# Shaping a nanobody interface against a bacterial SDR oxidoreductase

The target was a bacterial SDR family NAD(P)-dependent oxidoreductase.

Target sequence: MESHLSSSGSSPNRRSRLFEMQSIARWFAQFKVNWRSQFAAIRAFAPLLKKSGDGLVVSISSIAAFTGIGSNIAYCAAKAGIDVMTKALARVLAPEVRVLAVSPGVVDTQFVSGRDSGFNEKVAASTPLARIGEVDDIAAAILACATLLGFSTGHIIQVDGGRAL

Starting nanobody, numbered sequentially along the chain: QVQLQESGGGLEQPGGSLRLSCATSGVNSSVLLMGWYRQAPGKQRELVATFNVLGNTNYADFVEGRFTISRDNAKNTVYLQMNGLRPEDTAVYYCHAFIFNLEFGVVPRYWGQGTQVTVSS

Predicted structure:
């Protein structure tokens, strides 16, 4: 459950950021994303996003969307649907709402990481950045989309350490 | 469903202090970034301070070390401690958040209603 957020200086809030990191980790590990459910949710949120004055959608996809290598074929197909939907909705919701996606590779989550210690080393060996991904890598990408990538829309951002190369 | 509730504004003298609070309700999701903007009469809304999910803080240059943002994660509340207040700090202060919706993967942007801070000499 605990996630350690990177510190800027000596901030004590870094050490117990339960609701941010736990929620993201739980979402990533537990949430089974269906592109139809994502589309319906984005449609329902569109009025709020448009009125917010800098609306943003960031979907969680996967490198499985384009590699076809994932837990099962339906998962890969669902993630490919999210990628196409990201591009299509970016056109429809512009200019008020930016639409992006983040595509992780293999991410170490607390639900599986303690059971297979050799797995992380195998992933690291086959990943150009030489480590398994972490929940903080995904959180940082989403934060960058929200706060830094103001001229980006309709794009899928790989956060996989180069694994899909 | 998500609501931002500001409090703590008011009238103060130059050199005085105020503490603003922003509580979030209806959140079962991850707060990516939360903080404060302000808007003075005839001016554009401008960033004051933010705190993000990675634990980083960001302050506008005009703060000059006078304001401190802090967070109570257990209560999903962000505070702005405002010291050394100046007449130029007179503005409506808005709580602001990017919140990641866990069920649907969307990142709505939320604003509070605003709380007035007036510094008069």
């Amino acid at each position: 459950m605990e996630s350690h957020l990177s510190s800027s200086g000596s901030s004590p809030n870094r050490r117990s950021r339960l609701f941010e990191m736990q929620s993201i980790a739980r979402w990533f590990a537990q949430f089974k994303v269906n592109w139809r459910s994502q589309f319906a949710a984005i449609r329902a949120f569109a009025p709020l996003l448009k009125k917010s004055g800098d609306g943003l959608v960031v979907s969680i996809s996967s490198i499985a969307a384009f590699t076809g290598i994932g837990s099962n074929i339906a998962y890969c197909a669902a993630k490919a649907g999210i990628d196409v939907m990201t591009k299509a909705l970016a056109r429809v919701l512009a200019p008020e709402v930016r639409v992006l996606a983040v595509s992780p590779g293999v991410v170490d989550t607390q639900f599986v990481s303690g059971r297979d210690s050799g797995f992380n080393e195998k992933v690291a060996a086959s990943t150009p950045l030489a480590r398994i991904g972490e929940v903080d890598d995904i959180a940082a990408a989403i934060l960058a989309c929200a706060t830094l990538l103001g001229f980006s829309t309709g794009h899928i951002i790989q956060v996989d350490g180069g694994r899909a190369l | 469903q998500v609501q931002l509730q500001e409090s703590g504004g008011g009238l103060e003298q130059p050199g005085g202090s105020l503490r603003l609070s922003c509580a979030t309700s209806g959140v079962n999701s991850s707060v990516l970034l939360m903080g404060w903007y302000r808007q003075a009469p005839g001016k554009q809304r401008e960033l004051v301070a933010t705190f993000n999910v990675l634990g980083n803080t960001n302050y506008a240059d005009f703060v000059e070390g006078r304001f401190t943002i802090s967070r109570d994660n257990a209560k999903n509340t962000v505070y702005l401690q405002m010291n050394g207040l100046r007449p130029e700090d007179t503005a409506v202060y808005y709580c602001h958040a990017f919140i990641f919706n866990l069920e649907f993967g969307v990142v709505p942007r939320y604003w509070g209603q605003g709380t007035q801070v007036t510094v008069s000499s």

All structures and binding outcomes described here were predicted by computation, and none was measured in an experiment.

## The three binding loops and their target partners

The first mutant changed the binder's asparagine 28 to leucine in CDR1 and valine 106 to leucine in CDR3. Asn28 had no stable contact, while Val106 rested against target Phe45. Predicted binding was essentially unchanged, so the starting design remained the current lead. Leu106 reached target Gln38, Ala41, Ile42 and Ser59, and binder Val107 traded its packing for a backbone hydrogen bond with target Val58. These gains and losses may have cancelled.

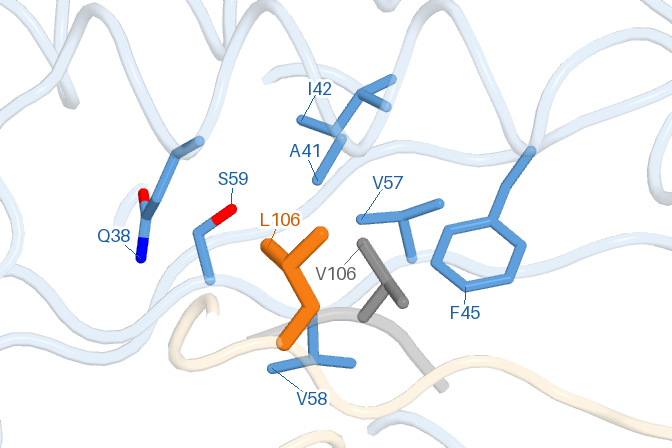
Valine 106 to leucine near target Gln38, Ala41, Ile42 and Phe45, with the old side chain gray, the new one orange and target residues blue. Dashes in these pictures mark polar contacts in a single prediction; the discussion ignores those that don't recur across predictions.

In CDR2, asparagine 52 to glutamate was combined with glycine 55 to glutamate. Asn52 lay against target Leu143, and Gly55 had no regular partner. Predicted affinity was lower, and the pair was dropped. Glu52 still met Leu143, but the binder shifted, and its Phe100 and Leu102 lost target Trp27. Placing negative charge beside a hydrophobic surface may have been unfavorable.

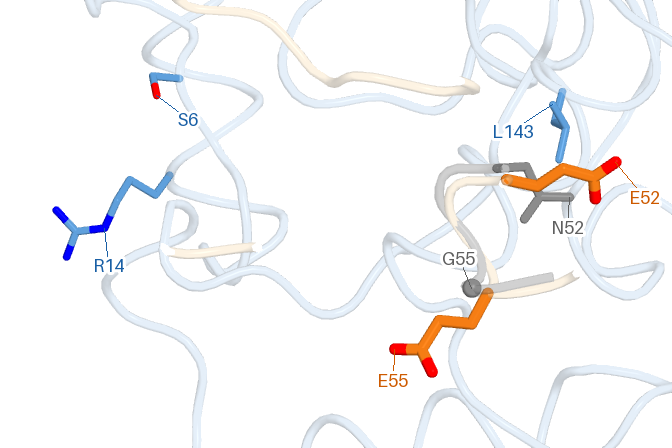
Asparagine 52 to glutamate and glycine 55 to glutamate, with target Ser6, Arg14 and Leu143.

Next came serine 30 to arginine and arginine 109 to isoleucine. Ser30 touched target Glu20 and hydrogen-bonded to its backbone, while Arg109 formed a salt bridge with target Asp54. Predicted binding was far weaker, and the mutant was discarded. It could not be placed reliably on the target, leaving its contacts unknown. Either the lost salt bridge or crowding at position 30 could have been responsible.

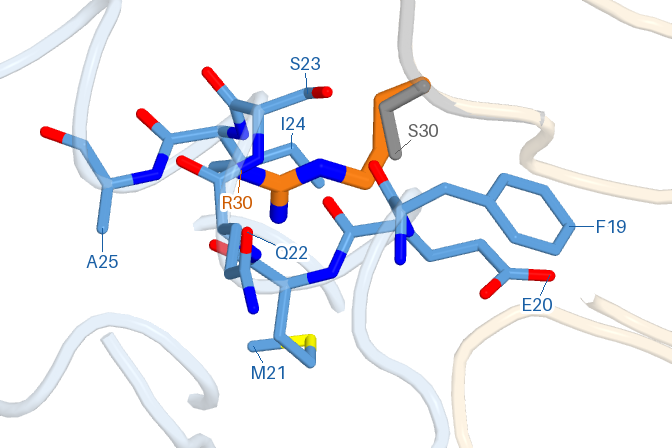
Serine 30 to arginine, laid onto the current lead's pose near target Phe19, Glu20 and Met21.

Another mutant carried leucine 54 to valine and glutamate 103 to lysine. Leu54 sat against target Ala140 and Leu143, whereas Glu103 only grazed target Trp27 and Phe31. The pair lowered predicted affinity and was not kept. Val54 merely brushed target Asp136, Lys103 found no lasting partner, and binder Phe100 and Leu102 again left Trp27. Valine was perhaps too short to reach the helix well, although the charge reversal could also have mattered.

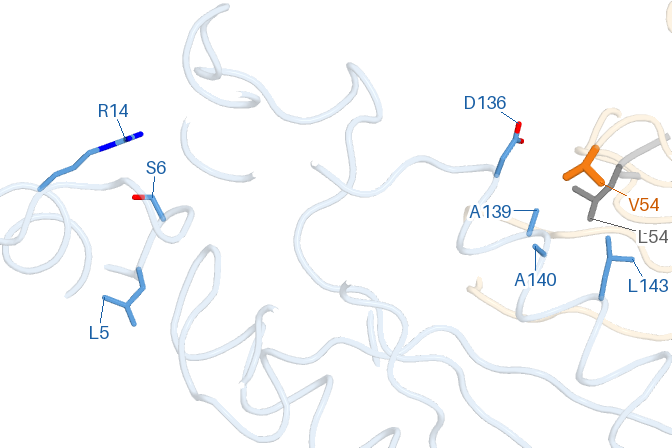
Leucine 54 to valine, with target Asp136, Ala139, Ala140 and Leu143.

Valine 31 to aspartate was then paired with arginine 109 to tyrosine. Val31 contacted target Phe19, and Arg109 held its salt bridge to target Asp54. Predicted affinity was much lower, so the starting design stayed. No dependable model of the complex emerged. Removing Arg109 had again accompanied a large loss, which suggested that its charge mattered, but putting aspartate at a hydrophobic contact was also a plausible cause.

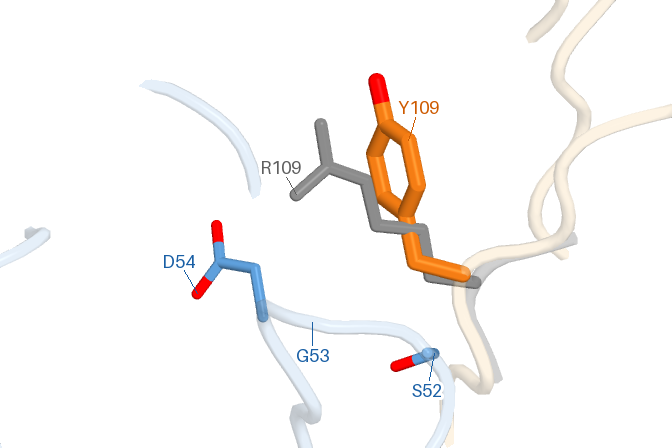
Arginine 109 to tyrosine, laid onto the current lead's pose near target Ser52, Gly53 and Asp54.

## CDR3 beside the target strand, with CDR1

Within CDR3, phenylalanine 100 to tyrosine was tried with glycine 105 to alanine. Phe100 nestled against target Trp27, Ile60 and Ile142, and Gly105 lightly touched target Gln38 and the strand from Val57 to Ser59. Predicted binding was stronger, and this mutant became the current lead.

Tyr100 contacted target Val58 and Ile142 and hydrogen-bonded to the Val58 backbone. Ala105 made a main-chain hydrogen bond with the same valine, and binder Val106 gained target Leu49. Satisfying the strand's polar backbone groups probably outweighed losses such as the bond between binder Phe104 and target Gln38, though neither mutation could be credited alone.

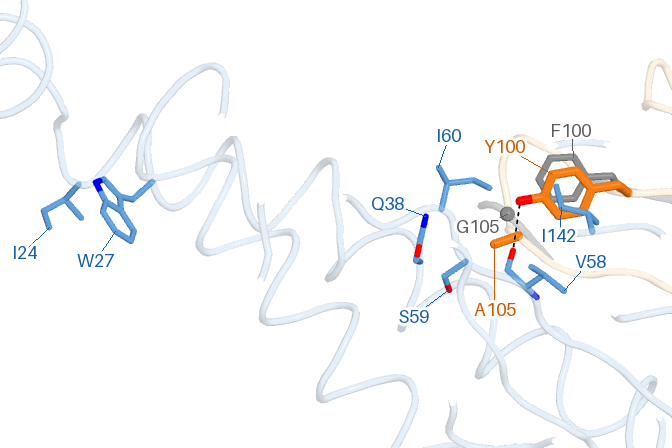
Phenylalanine 100 to tyrosine and glycine 105 to alanine, with target Trp27, Val58, Ser59, Ile60 and Ile142.

To this design were added asparagine 28 to leucine and phenylalanine 104 to threonine. Asn28 still lacked a stable contact, while Phe104 leaned on target Ala41 and Phe45. Predicted affinity was higher, and both mutations were carried forward. Thr104 kept the same partners, Leu28 acquired none, and binder Ala105 now met target Ser59. The smaller residue at 104 may have let CDR3 settle against the strand, but a contribution from Leu28 could not be excluded.

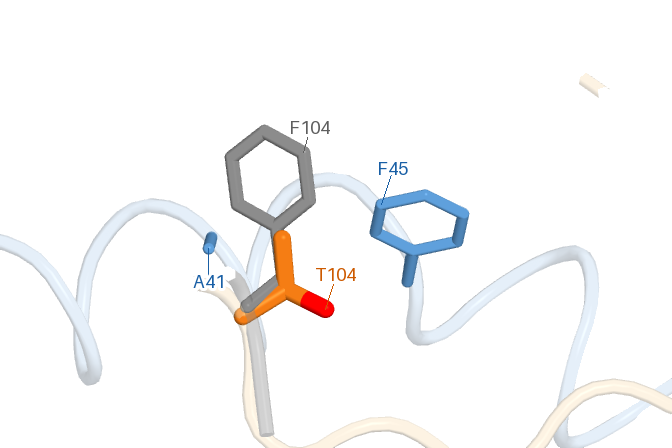
Phenylalanine 104 to threonine, with target Ala41 and Phe45.

The following mutant returned leucine 28 to asparagine and alanine 105 to glycine. Leu28 had no steady partner, whereas Ala105 bonded to the backbone of target Val58 and touched Ser59. These reversions gave weaker predicted binding and were rejected. Gly105 kept the hydrogen bond but lost Ser59, and binder Thr104 gained a backbone hydrogen bond to target Gln38. Alanine's methyl group may have supplied both packing and loop stiffness, although its effect was not separated from that of position 28.

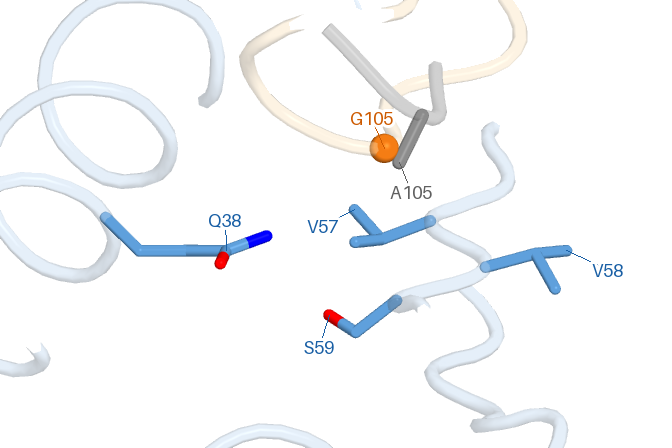
Alanine 105 to glycine, with target Gln38, Val57, Val58 and Ser59.

Leucine 32 to tryptophan was tested together with proline 108 to threonine. In the current lead, Leu32 touched target Ile142 and Pro108 had no persistent contact. The mutant showed stronger predicted binding and took over as the current lead. Trp32 only skimmed target Leu143, and Thr108 made no stable contact. Binder Val53 lost target Ala139, while binder Arg109 approached the similarly charged target Arg98. These contacts did not explain the gain.

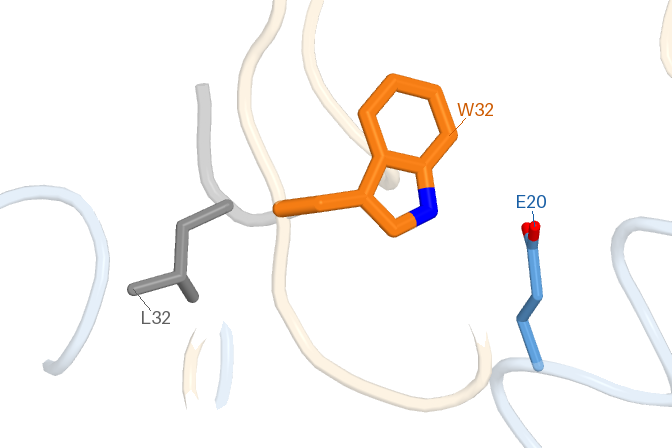
Leucine 32 to tryptophan near target Glu20, with the earlier binder laid onto the mutant's pose.

Tyrosine 100 to leucine came next, with arginine 109 to glutamine. Tyr100 engaged target Val58 and Ile142. Arg109, though near target Arg98, held target Asp54 through packing, a salt bridge and a hydrogen bond to its backbone. Predicted binding became far weaker, and neither mutation was retained. The mutant had no trustworthy modelled position. Leucine lacks tyrosine's hydroxyl and glutamine lacks arginine's charge, so two polar anchors were probably lost together.

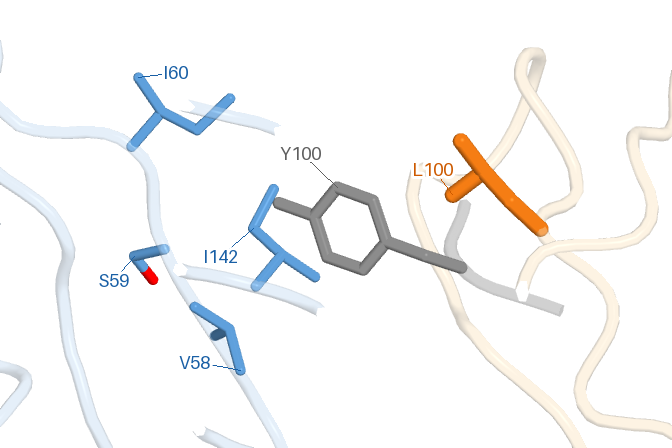
Tyrosine 100 to leucine, laid onto the current lead's pose near target Val58, Ser59, Ile60 and Ile142.

## The flanking helices and the interface rim

Leucine 54 to isoleucine was combined with glutamate 103 to leucine. Leu54 now covered target Asp136, Ala139, Ala140 and Leu143, and the Glu103 backbone hydrogen-bonded to target Gln38. Predicted affinity stayed about level, and the current lead was kept. Ile54 preserved the same helix contacts, while Leu103 only grazed Gln38. Isoleucine, being the size of leucine, apparently served equally well, and the bond at 103 seemed dispensable.

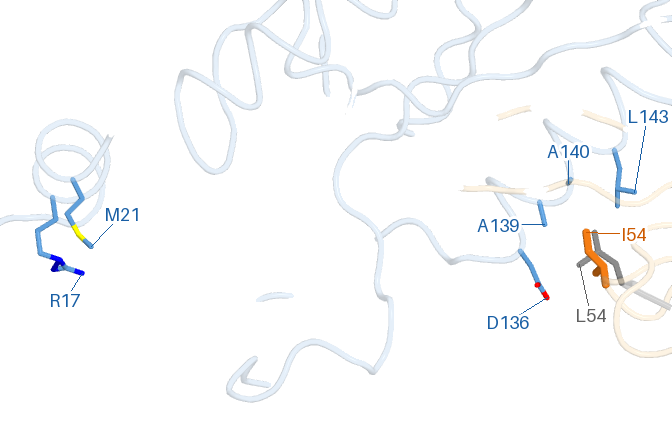
Leucine 54 to isoleucine, with target Asp136, Ala139, Ala140 and Leu143.

Two starting residues were restored by changing tyrosine 100 to phenylalanine and threonine 104 to phenylalanine. Tyr100 bonded to target Val58 and touched Ile142, and Thr104 rested on target Ala41. Predicted affinity was far lower, and the mutant was set aside.

Phe100 moved to target Ile24, while Phe104 met target Ser37 and Ala41 and made a backbone hydrogen bond to Gln38. Binder Ala105 gained target Ile60 but lost its Val58 bond and Ser59 contact, and binder Val106 lost target Phe45. The missing hydroxyl and the added bulk may together have disturbed the pairing of CDR3 with the strand.

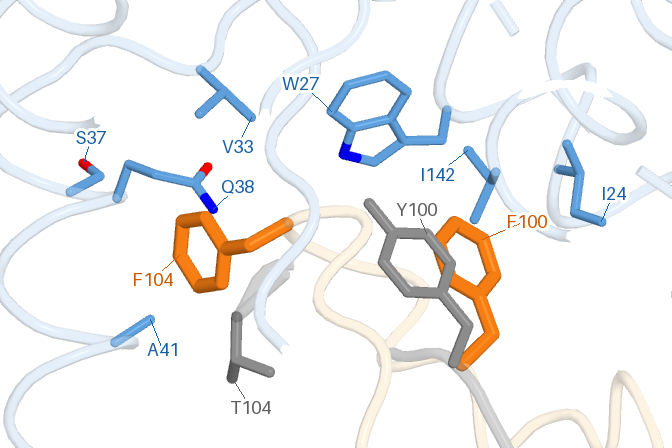
Threonine 104 to phenylalanine and tyrosine 100 to phenylalanine, with target Ile24, Ser37, Gln38, Ala41 and Ile142.

The next pair was asparagine 52 to tyrosine and phenylalanine 98 to leucine. Both original residues touched target Leu143, and Phe98 also covered target Ala146 and Thr147. With weaker predicted binding, this mutant was not adopted. Tyr52 stayed on Leu143, but Leu98 scarcely reached Ala146. Reduced coverage of the helix or excess bulk at 52 could have accounted for the loss.

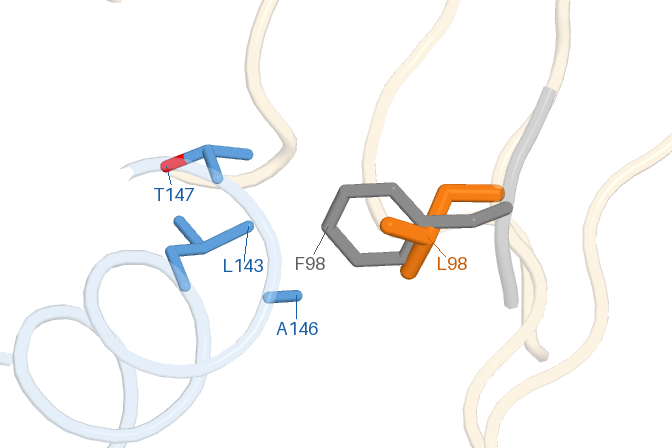
Phenylalanine 98 to leucine, with target Leu143, Ala146 and Thr147.

Serine 29 to tyrosine and glycine 55 to threonine altered two binder positions with no stable target contact. Predicted binding hardly changed, and the current lead stood. Neither new side chain engaged the target consistently, which probably explained why larger residues were tolerated without benefit.

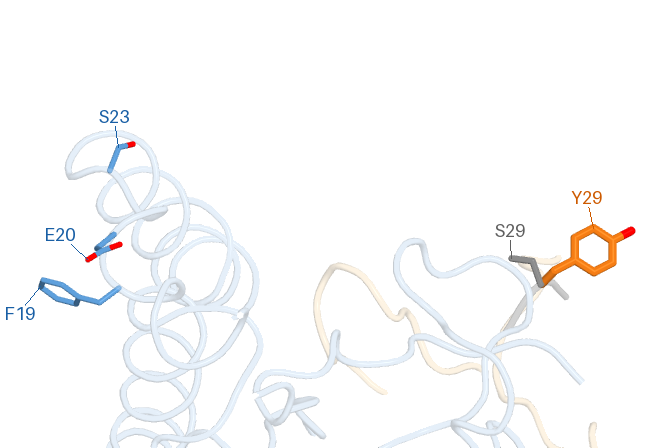
Serine 29 to tyrosine, with target Phe19, Glu20 and Ser23.

Phenylalanine 51 to leucine was then joined with phenylalanine 98 to leucine. Phe51 had no regular partner, while Phe98 lay across target Leu143, Ala146 and Thr147. Predicted affinity was similar, so the current lead was retained. Leu51 made no lasting contact, Leu98 rested on Ala146, and binder Trp32 gained target Ile24. Leucine therefore seemed tolerable at 98. This cast suspicion on Tyr52 in the earlier Leu98 mutant, unless Leu51 or the new contact had compensated here.

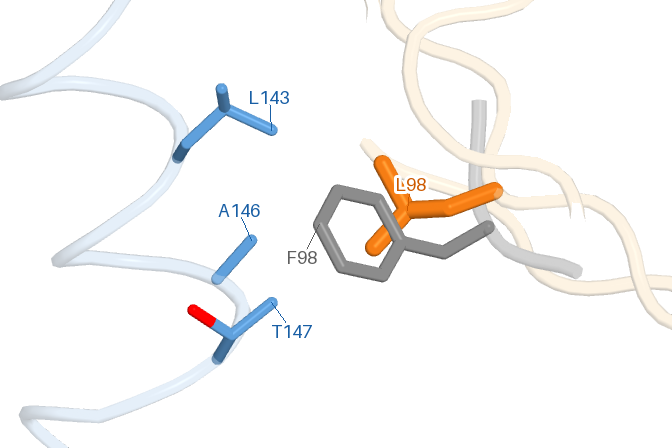
Phenylalanine 98 to leucine, beside target Leu143, Ala146 and Thr147.

Serine 29 to alanine accompanied phenylalanine 98 to tyrosine. Ser29 had no steady contact, and Phe98 covered the same stretch of target helix. The result was lower predicted affinity, and both mutations were dropped. Ala29 remained unengaged, while Tyr98 hydrogen-bonded to the backbone of target Ala146 and kept Thr147 but lost Leu143. The new bond may not have repaid the lost packing and the cost of stripping water from a hydroxyl.

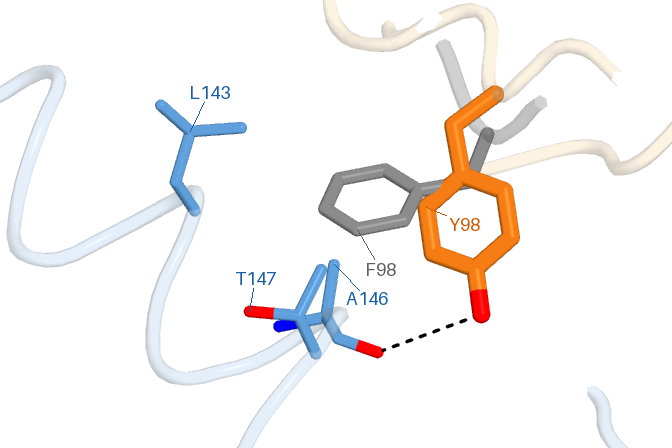
Phenylalanine 98 to tyrosine, with target Leu143, Ala146 and Thr147.

Leucine 54 to isoleucine was also tried with alanine 105 to leucine. Leu54 lay on target Asp136, Ala139, Ala140 and Leu143, and Ala105 engaged target Val58 and Ser59. Predicted binding was weaker, leaving the current lead in place. Both new residues kept those contacts, and Leu105 added target Gln38. Because Ile54 had appeared harmless earlier, Leu105 was the likelier cause, perhaps through crowding beside the strand.

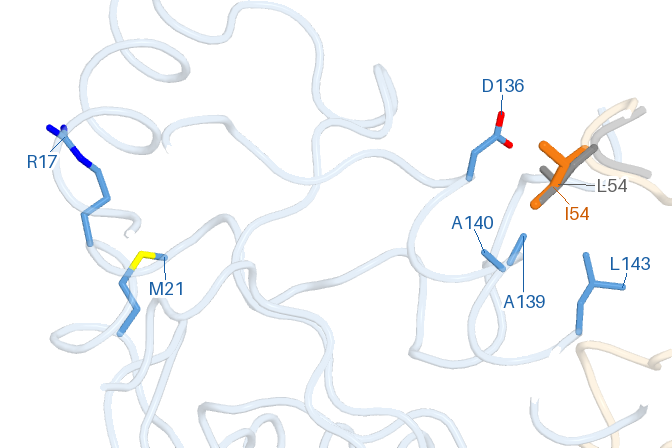
Leucine 54 to isoleucine, beside target Asp136, Ala139, Ala140 and Leu143.

## The interface as a whole

The best design was the mutant that introduced Trp32 and Thr108, having inherited Leu28, Tyr100, Thr104 and Ala105. Its predicted binding was far stronger than that of the starting nanobody, and its interface was modelled with confidence.

Final sequence: QVQLQESGGGLEQPGGSLRLSCATSGVLSSVWLMGWYRQAPGKQRELVATFNVLGNTNYADFVEGRFTISRDNAKNTVYLQMNGLRPEDTAVYYCHAFIYNLETAVVTRYWGQGTQVTVSS

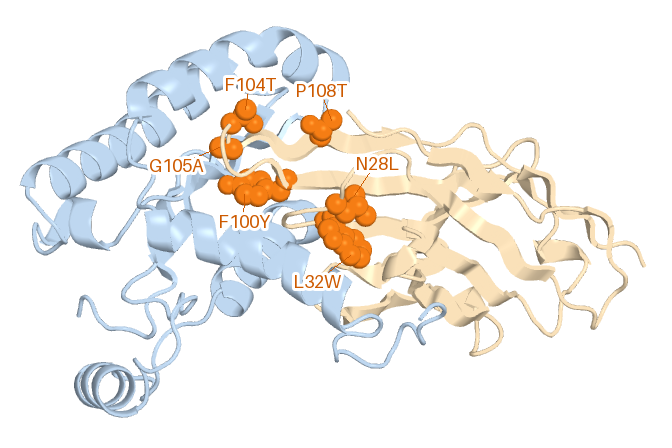
The final complex, with the target pale blue, the binder pale orange and side chains that differ from the start shown as orange spheres.

The predictions favored a CDR3 that ran along the target's strand, with binder Ala105 and Val107 making backbone hydrogen bonds to target Val58 and Leu56. The preferred binder side chains were tyrosine at 100 for a further bond to Val58, a compact threonine at 104, alanine at 105, and an aliphatic residue at 106, where valine met target Phe45 and Leu49. Arginine was favored at 109, opposite target Asp54, and every mutant lacking it had far lower predicted affinity. On the target helix around Leu143, the models favored binder Val31, Asn52, leucine or isoleucine at 54, and a nonpolar residue such as phenylalanine at 98.

Since all mutations came in pairs, single-position preferences remained inferences. Within that limit, the predictions argued against replacing binder Arg109 or Tyr100, putting acidic residues at 31 or 52, shortening residue 54, placing tyrosine at 52 or 98, and using glycine or leucine at 105.